Q: The target is bacterial riboflavin synthase, with this sequence: MYTGITKGLFQVIHVDKKPFLITYTVDLNENLVHQLGVGDSVSVDGVCQTVVAREGHKVTFQAGKETLLKTTLCDLFEGRMVSIERSFRFGDENGGHELAGHIFETGTVVGEKSSGDKRDLSNLNLTIQCTPHCLKYIFEKGFIGVDGSSLTVGQVDREQSTFEVHLIPETLRLTNFGNKQLGDRVNIEIDAKNVVIIESLERLIAPLERRIKSLEDAIHEKK

The starting minibinder is: MTENQKYLEQYLERYERLAKRAKAAKPSSDPKDRKRYKKYKRQLRDTGFWIVVLLREEEEREKQ

The two are predicted to dock like this:
Amino acid sequence: MYTGITKGLFQVIHVDKKPFLITYTVDLNENLVHQLGVGDSVSVDGVCQTVVAREGHKVTFQAGKETLLKTTLCDLFEGRMVSIERSFRFGDENGGHELAGHIFETGTVVGEKSSGDKRDLSNLNLTIQCTPHCLKYIFEKGFIGVDGSSLTVGQVDREQSTFEVHLIPETLRLTNFGNKQLGDRVNIEIDAKNVVIIESLERLIAPLERRIKSLEDAIHEKK
Amino acid sequence: MTENQKYLEQYLERYERLAKRAKAAKPSSDPKDRKRYKKYKRQLRDTGFWIVVLLREEEEREKQ
């Protein structure tokens, strides 16, 4: 489990790319590798990854088929900067919302604007586009995981299939968000509570939808 | 549609969008467009790799 408060940006120093398997190494620091062992979990741009090897500060992971198809880890290259968070321990503080590191899909940055004074760029709003299927689990004032950061959802536009996130200076300093450009992709983790709510509602209304369809078909046939 | 066919469709659409963006950025001398062009070329190569991997897996599945 993760807090959505990443520990900074770290460089991918080695990538070995095979069909449905990328083995890659990230150059961490002493604090992050302290008592880090093979089999431990680390969030890489919000993607839960298992340590397969460690040599000093150099930690190696493997990304398999599902991860590569659903996340930005398919685009790993040597020199890429990634956001890192270690799995939190029982009793640790959680300043964000609970994140599993399970990505629903990637989204695309389609807009950005600063808030506040024209000379004061202390806050940034990003507009992220995703599929309507993903967006149905995303609500204004709710929580969302974006590249492993726990963020509050701003405006949601269901016609354009977008949502906004508000980024404060501390988040911009510790993450890649300040370096994102229009067209860049991000990893989206939806709030698990919203999945339960929406799927429960859909199961309850499914019989009614089938009845409405049957009645519509009967009306059309009489024409 | 299979799960692989859905991902293949998504990757083909992504490849087309990236190709259009790369074409638009290629003639520009603006330093930002030069950086974008290099990024789009890398992304096209990566996306193309996964398209081939997905196509090969679908062909193997059809033989079974």

A: All structures and outcomes here are computed predictions, plausible but untested by experiment.

Q: The first trial swaps the binder's Glu58→Asp. Is this variant predicted to bind more strongly?

A: No, about as well. Neither acid makes a steady target contact from this spot on helix 2. The starting design remains the reference, the best so far.

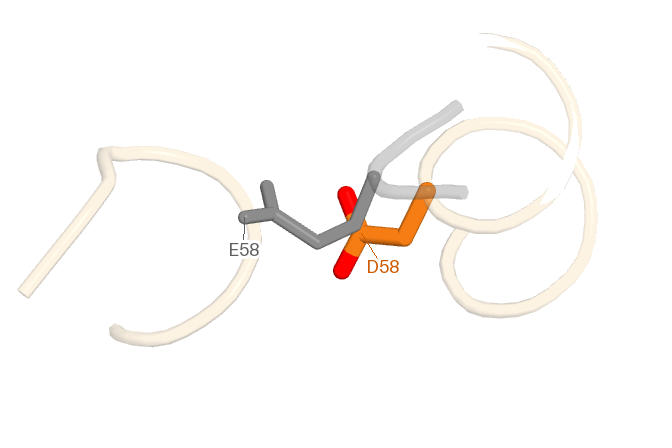
Glu58→Asp, with the old side chain gray and the new orange; target residues, blue in close-ups, are too distant to appear. Only one of the repeated predictions is pictured each time, with dashes for its possible hydrogen bonds; only those that persist from model to model count as bonds in the text.

Q: Would you expect Asn4→Leu/Tyr7→Lys/Tyr40→Lys/Glu57→Asn to loosen the binder's hold?

A: Yes, greatly, and the model cannot place the variant reliably. In the reference, Asn4 hydrogen-bonds to the target's Lys65, Glu57 forms a salt bridge with it, and Tyr7 rests against the target's Leu69 and Lys70. Tyr40 only grazes the target. No single swap can be blamed.

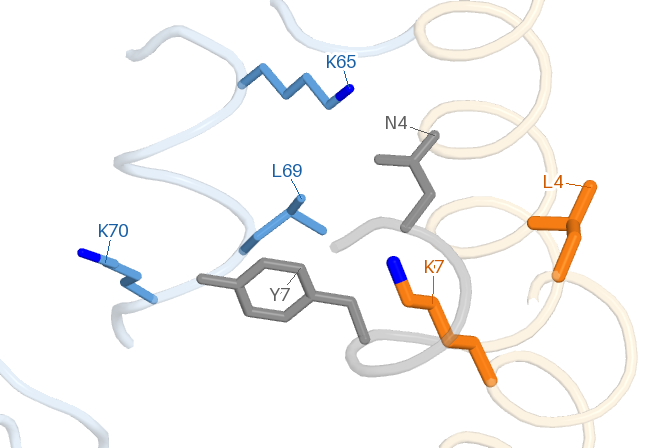
Tyr7→Lys and Asn4→Leu, overlaid on the reference pose beside target Lys65, Leu69 and Lys70.

Q: Is predicted binding lower or higher after Asn4→Arg/Asp46→Gln/Phe49→Leu/Leu54→Lys?

A: Much lower, with no dependable pose. The swaps remove Asp46's salt bridge to the target's Lys17, replace the ring lying along its Lys17, Lys18 and Pro19, and put positive charges at binder positions 4 and 54. Their effects cannot be separated here.

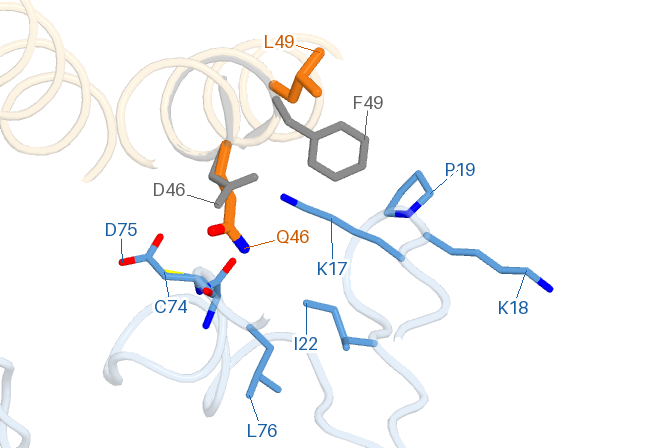
Asp46→Gln and Phe49→Leu, overlaid on the reference pose near target Lys17, Pro19 and Asp75.

Q: Is Leu54→Lys alone a stronger binder in the model?

A: No, far weaker, and its placement is uncertain. Leu54, on helix 2, nestles against the target's Phe20 and Leu69. A charge probably suits that oily patch poorly, and this swap could by itself explain the previous result.

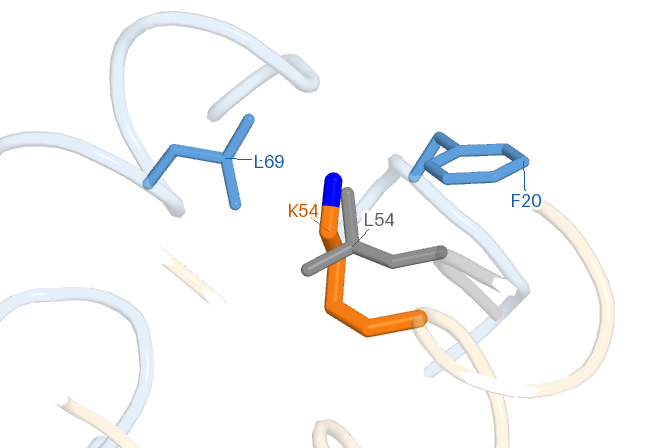
Leu54→Lys beside target Phe20 and Leu69.

Q: Would you expect Val53→His to loosen the hold?

A: No, it is predicted to tighten it. Both residues touch the target's Pro19 and Phe20, but a flat ring may cover them better. Nearby, binder Tyr11 gains a hydrogen bond to the backbone of target Leu69, while binder Trp50 loses touch with Pro19. This becomes the reference.

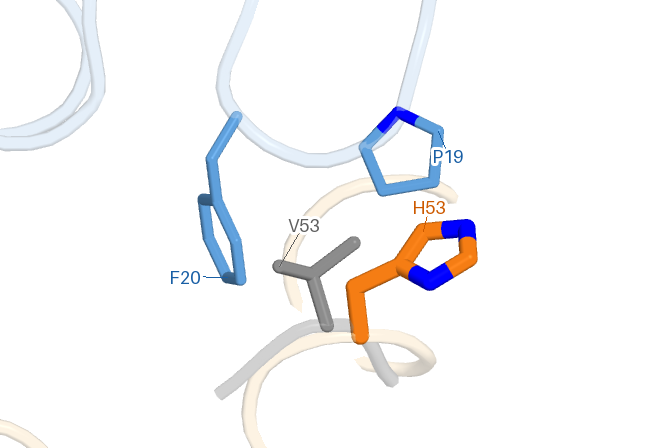
Val53→His beside target Pro19 and Phe20.

Q: Is computed binding lower or higher after Asn4→Gln?

A: Lower. Both amides hydrogen-bond from helix 1 to the target's Lys65, so the contacts don't explain the drop.

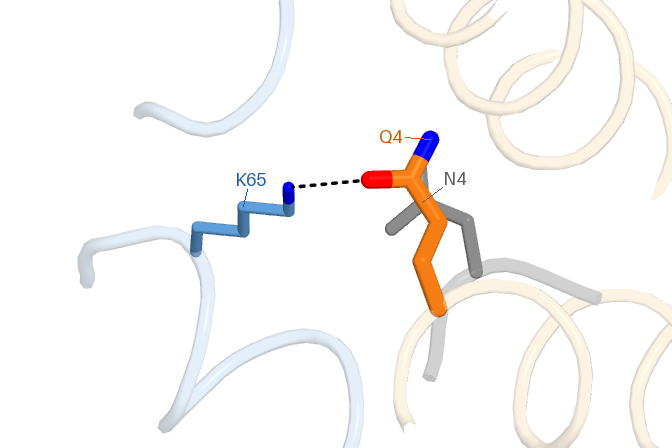
Asn4→Gln beside target Lys65.

Q: Is the Tyr7→Arg variant predicted to be stronger?

A: No, far weaker, and no trustworthy pose emerges. Tyrosine lays a broad ring against the target's Leu69 and Lys70. Flexible, charged arginine probably makes a poor substitute for that surface.

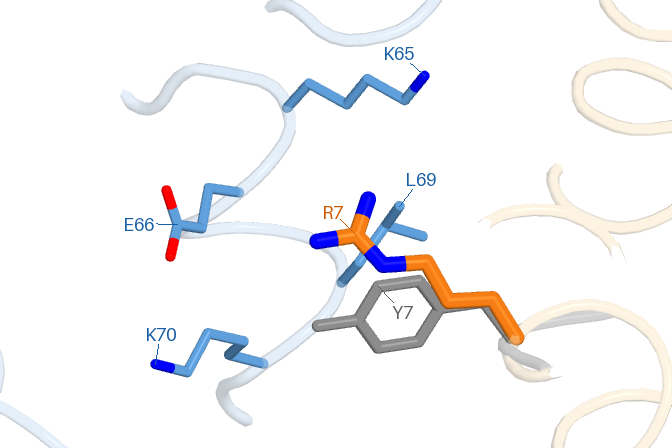
Tyr7→Arg, overlaid on the reference pose near target Lys65, Glu66, Leu69 and Lys70.

Q: Would you expect Tyr11→Phe to loosen the hold?

A: No, the modelled hold tightens. Removing the hydroxyl sacrifices hydrogen bonds to the backbone of the target's Leu68 and Leu69, but the ring keeps touching Leu69 and now meets Cys74. This site seems to value nonpolar fit above those bonds. Phe11 joins the reference.

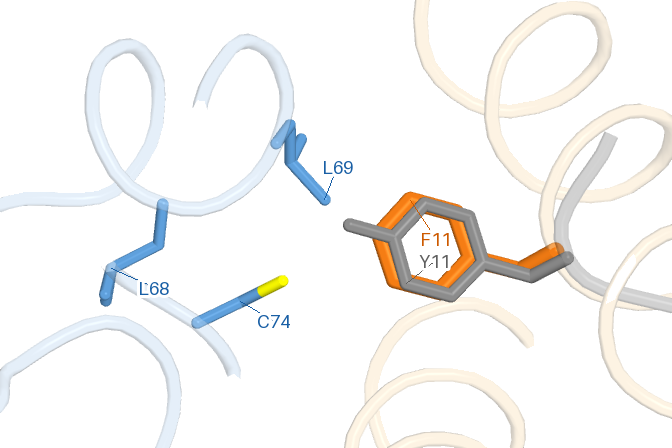
Tyr11→Phe beside target Leu68, Leu69 and Cys74.

Q: Is predicted binding lower or higher after Asp46→Asn?

A: Neither; essentially the same. A salt bridge to the target's Lys17 becomes a hydrogen bond, while the binder's negative charge beside target Asp75 disappears. Loss and relief may cancel. The reference keeps Asp46.

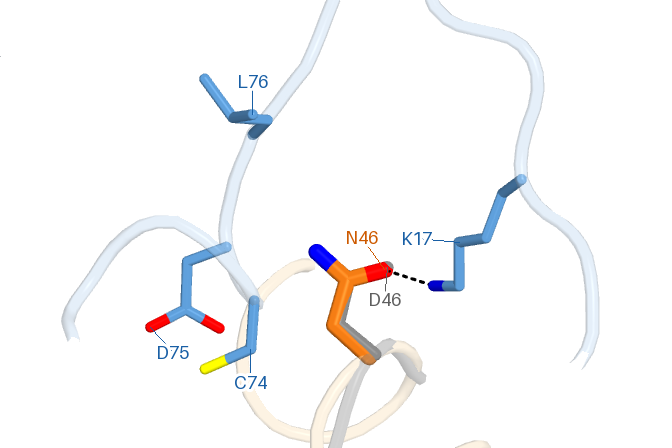
Asp46→Asn near target Lys17, Cys74 and Asp75.

Q: Does Phe11→Trp make a stronger binder in the model?

A: No, a much weaker one. Tryptophan still touches the target's Leu69 and Cys74, and binder Arg14 even gains a salt bridge to target Asp75. The contacts don't explain the loss, though the double ring may be too bulky.

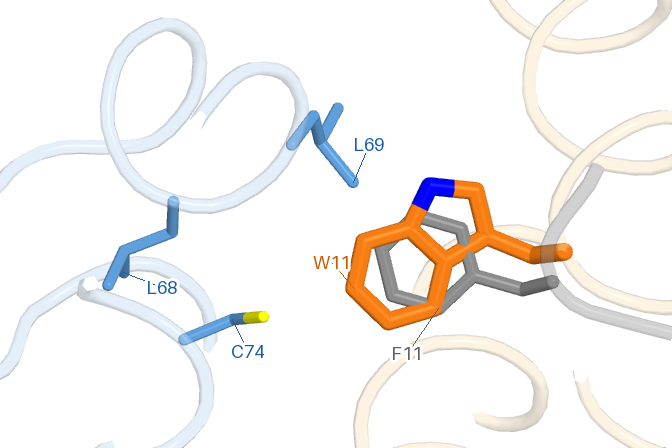
Phe11→Trp beside target Leu68, Leu69 and Cys74.

Q: Would you expect Arg21→Tyr to loosen the hold?

A: No, the predicted hold is about unchanged. On helix 1, a hydrogen bond to the backbone of target Gly183 gives way to ring packing against Leu182 and Gly183. Binder Arg17 and Arg36 gain contacts, while Lys39 loses its hydrogen bond to target Gln181. The swap is not kept.

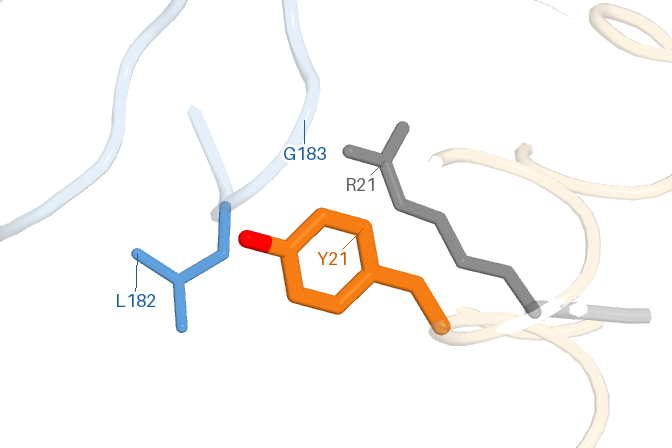
Arg21→Tyr beside target Leu182 and Gly183.

Q: Is computed binding lower or higher after Arg14→Leu/Arg21→Gln/Phe49→Ile/Glu57→Pro?

A: Far lower, with no reliable placement. The binder gives up Arg14, which lies against the target's Arg185, along with Phe49's ring and Glu57's salt bridge to target Lys65. Proline may also disrupt helix 2, but no cause is isolated.

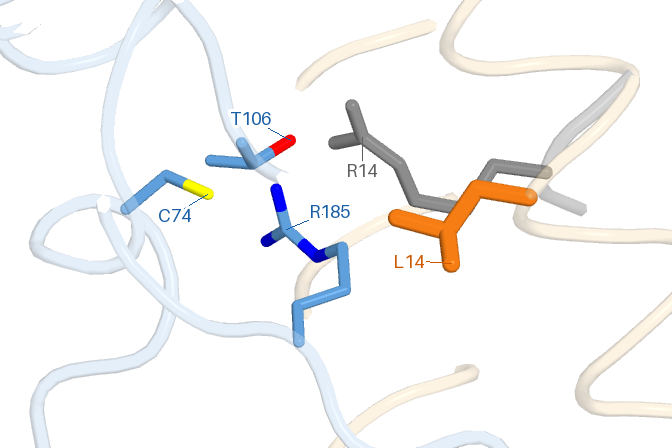
Arg14→Leu near target Cys74, Thr106 and Arg185.

Q: Is Gln10→Ile/Arg21→Tyr/Asp46→Asn/Phe49→Trp predicted to be stronger?

A: Yes, stronger. Asn46 now hydrogen-bonds to the target's Lys17, Asp75 and Cys74 backbone. Trp49 offers a larger ring to target Lys17, Lys18 and Pro19, and Tyr21 meets target Leu182 and Gly183. Position 10 makes no steady contact either way. The swaps at 21 and 46 changed little separately, and the other two are untried alone, so credit belongs to the set. All four enter the reference.

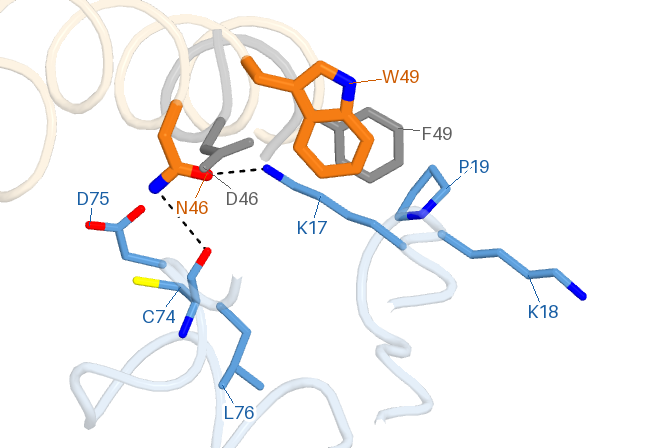
Asp46→Asn and Phe49→Trp near target Lys17, Lys18, Pro19, Cys74 and Asp75.

Q: Would you expect Tyr21→Ile/Arg36→Tyr/Lys39→Leu/Arg42→Tyr to loosen the hold?

A: Yes, the modelled hold loosens. Lys39 and Arg42, on helix 2, had salt bridges to the target's Asp184 and Asp75. Both vanish, and Ile21 only brushes the target. The new tyrosines hydrogen-bond to target Asn179, Gln181 and Leu76, apparently without making up the difference.

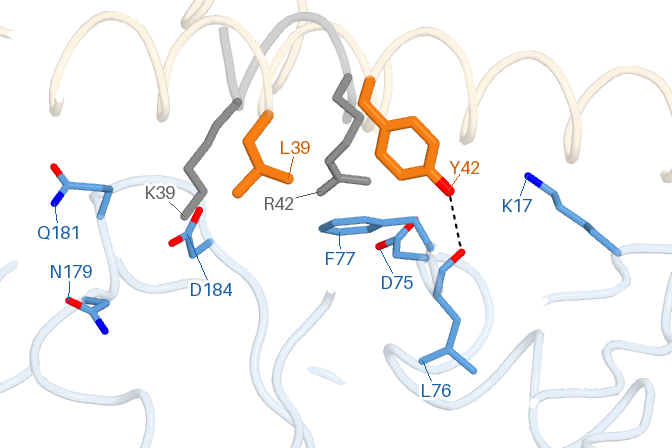
Arg42→Tyr and Lys39→Leu near target Asp75, Phe77, Gln181 and Asp184.

Q: Is predicted binding lower or higher after Phe11→Val/Tyr40→Trp/Gln43→Leu/His53→Lys?

A: Much lower, and the model settles on no convincing pose. The rings at binder positions 11 and 53 go, as do the groups with which Tyr40 and Gln43 hydrogen-bond to the target's Leu182 backbone and Asp184. Any of these could contribute.

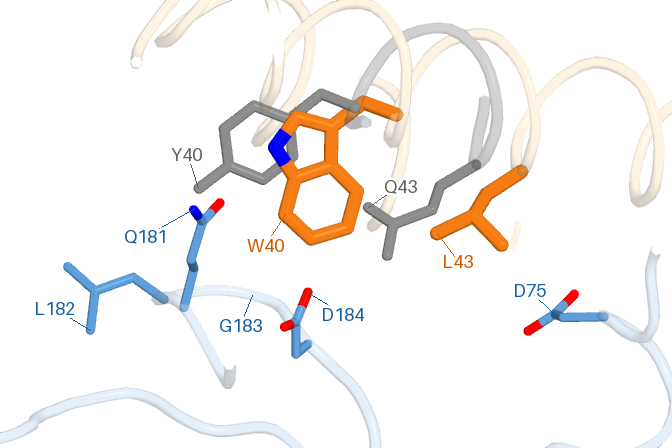
Tyr40→Trp and Gln43→Leu near target Gln181, Leu182 and Asp184.

Q: Is the binder's Arg17→Ile variant expected to be stronger?

A: No, it binds about as well in the model. Arginine touches the target's Thr108 and hydrogen-bonds to its Gln129, while isoleucine makes no lasting contact. Those interactions seem dispensable. The reference stands.

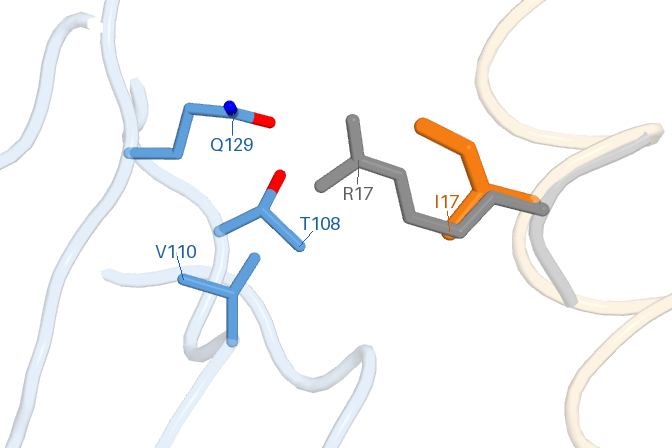
Arg17→Ile near target Thr108, Val110 and Gln129.

Q: Would you expect Tyr7→Leu/Arg14→Lys/Arg17→Lys/Lys39→Ala to loosen the hold?

A: Yes, sharply, by prediction. Leu7 touches the target's Leu68 and Leu69, and Lys14 trades a hydrogen bond to target Thr106 for a salt bridge to Asp75. However, binder Arg42 loses its own bridge to Asp75, Ala39 cannot pair with target Asp184, and position 17 scarcely reaches the target. The damage cannot be assigned to one swap.

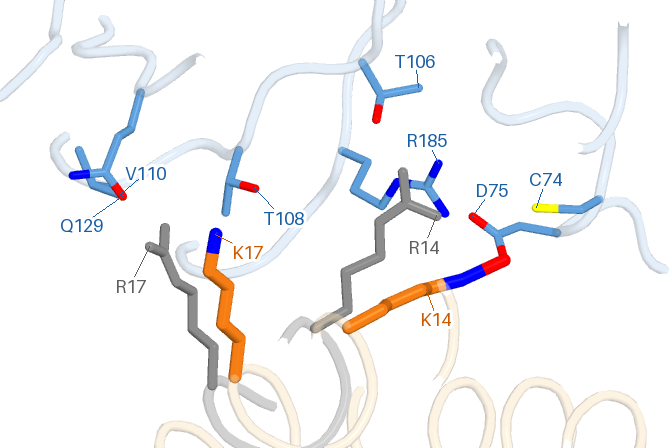
Arg14→Lys and Arg17→Lys near target Asp75, Thr106, Gln129 and Arg185.

Q: On the current reference, is computed binding lower or higher after Tyr7→Arg?

A: Lower, though less drastically than before. Arginine keeps contact with the target's Leu69 and forms a salt bridge to its Glu66, but binder Asn4 loses its hydrogen bond to target Lys65. Both attempts suggest that the ring suits this site better.

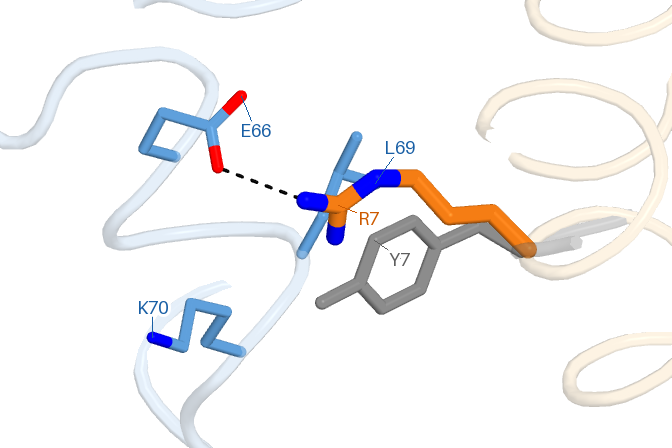
Tyr7→Arg beside target Glu66, Leu69 and Lys70.

Q: Which design is best overall?

A: The one carrying Gln10→Ile/Tyr11→Phe/Arg21→Tyr/Asp46→Asn/Phe49→Trp/Val53→His, which has a confidently modelled interface and is predicted to bind far better than the start: MTENQKYLEIFLERYERLAKYAKAAKPSSDPKDRKRYKKYKRQLRNTGWWIVHLLREEEEREKQ

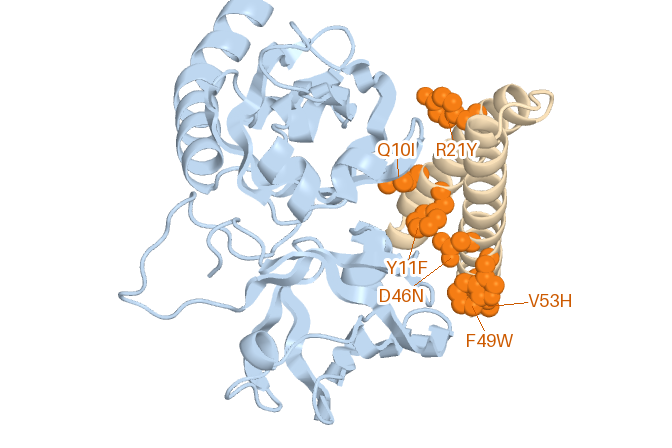
The final complex, with the target pale blue, the binder pale orange and the changed side chains as orange spheres.

Q: What does this target want from a binder?

A: The predictions favor nonpolar and ring-shaped side chains over the target's Pro19, Phe20, Leu68, Leu69 and Cys74. On the binder, that means Tyr7, Phe11, His53 and Leu54, alongside Trp50, which is never varied, and an aromatic at 49, whose role is not isolated.

Around that patch, they favor matched polar partners: Asn4 and Glu57 for the target's Lys65, Arg42 for its Asp75, Lys39 and Gln43 for its Asp184, and Asn46 between its Lys17 and Asp75. Much of this evidence comes from combined swaps and is less certain. Binder positions 17, 21 and 58 tolerate the single swaps tried.

The predictions argue against lysine at 54, arginine at 7, tryptophan at 11 and glutamine at 4. Extra hydrogen bonds or salt bridges do not guarantee a predicted gain, and fit over the nonpolar patch appears to matter more.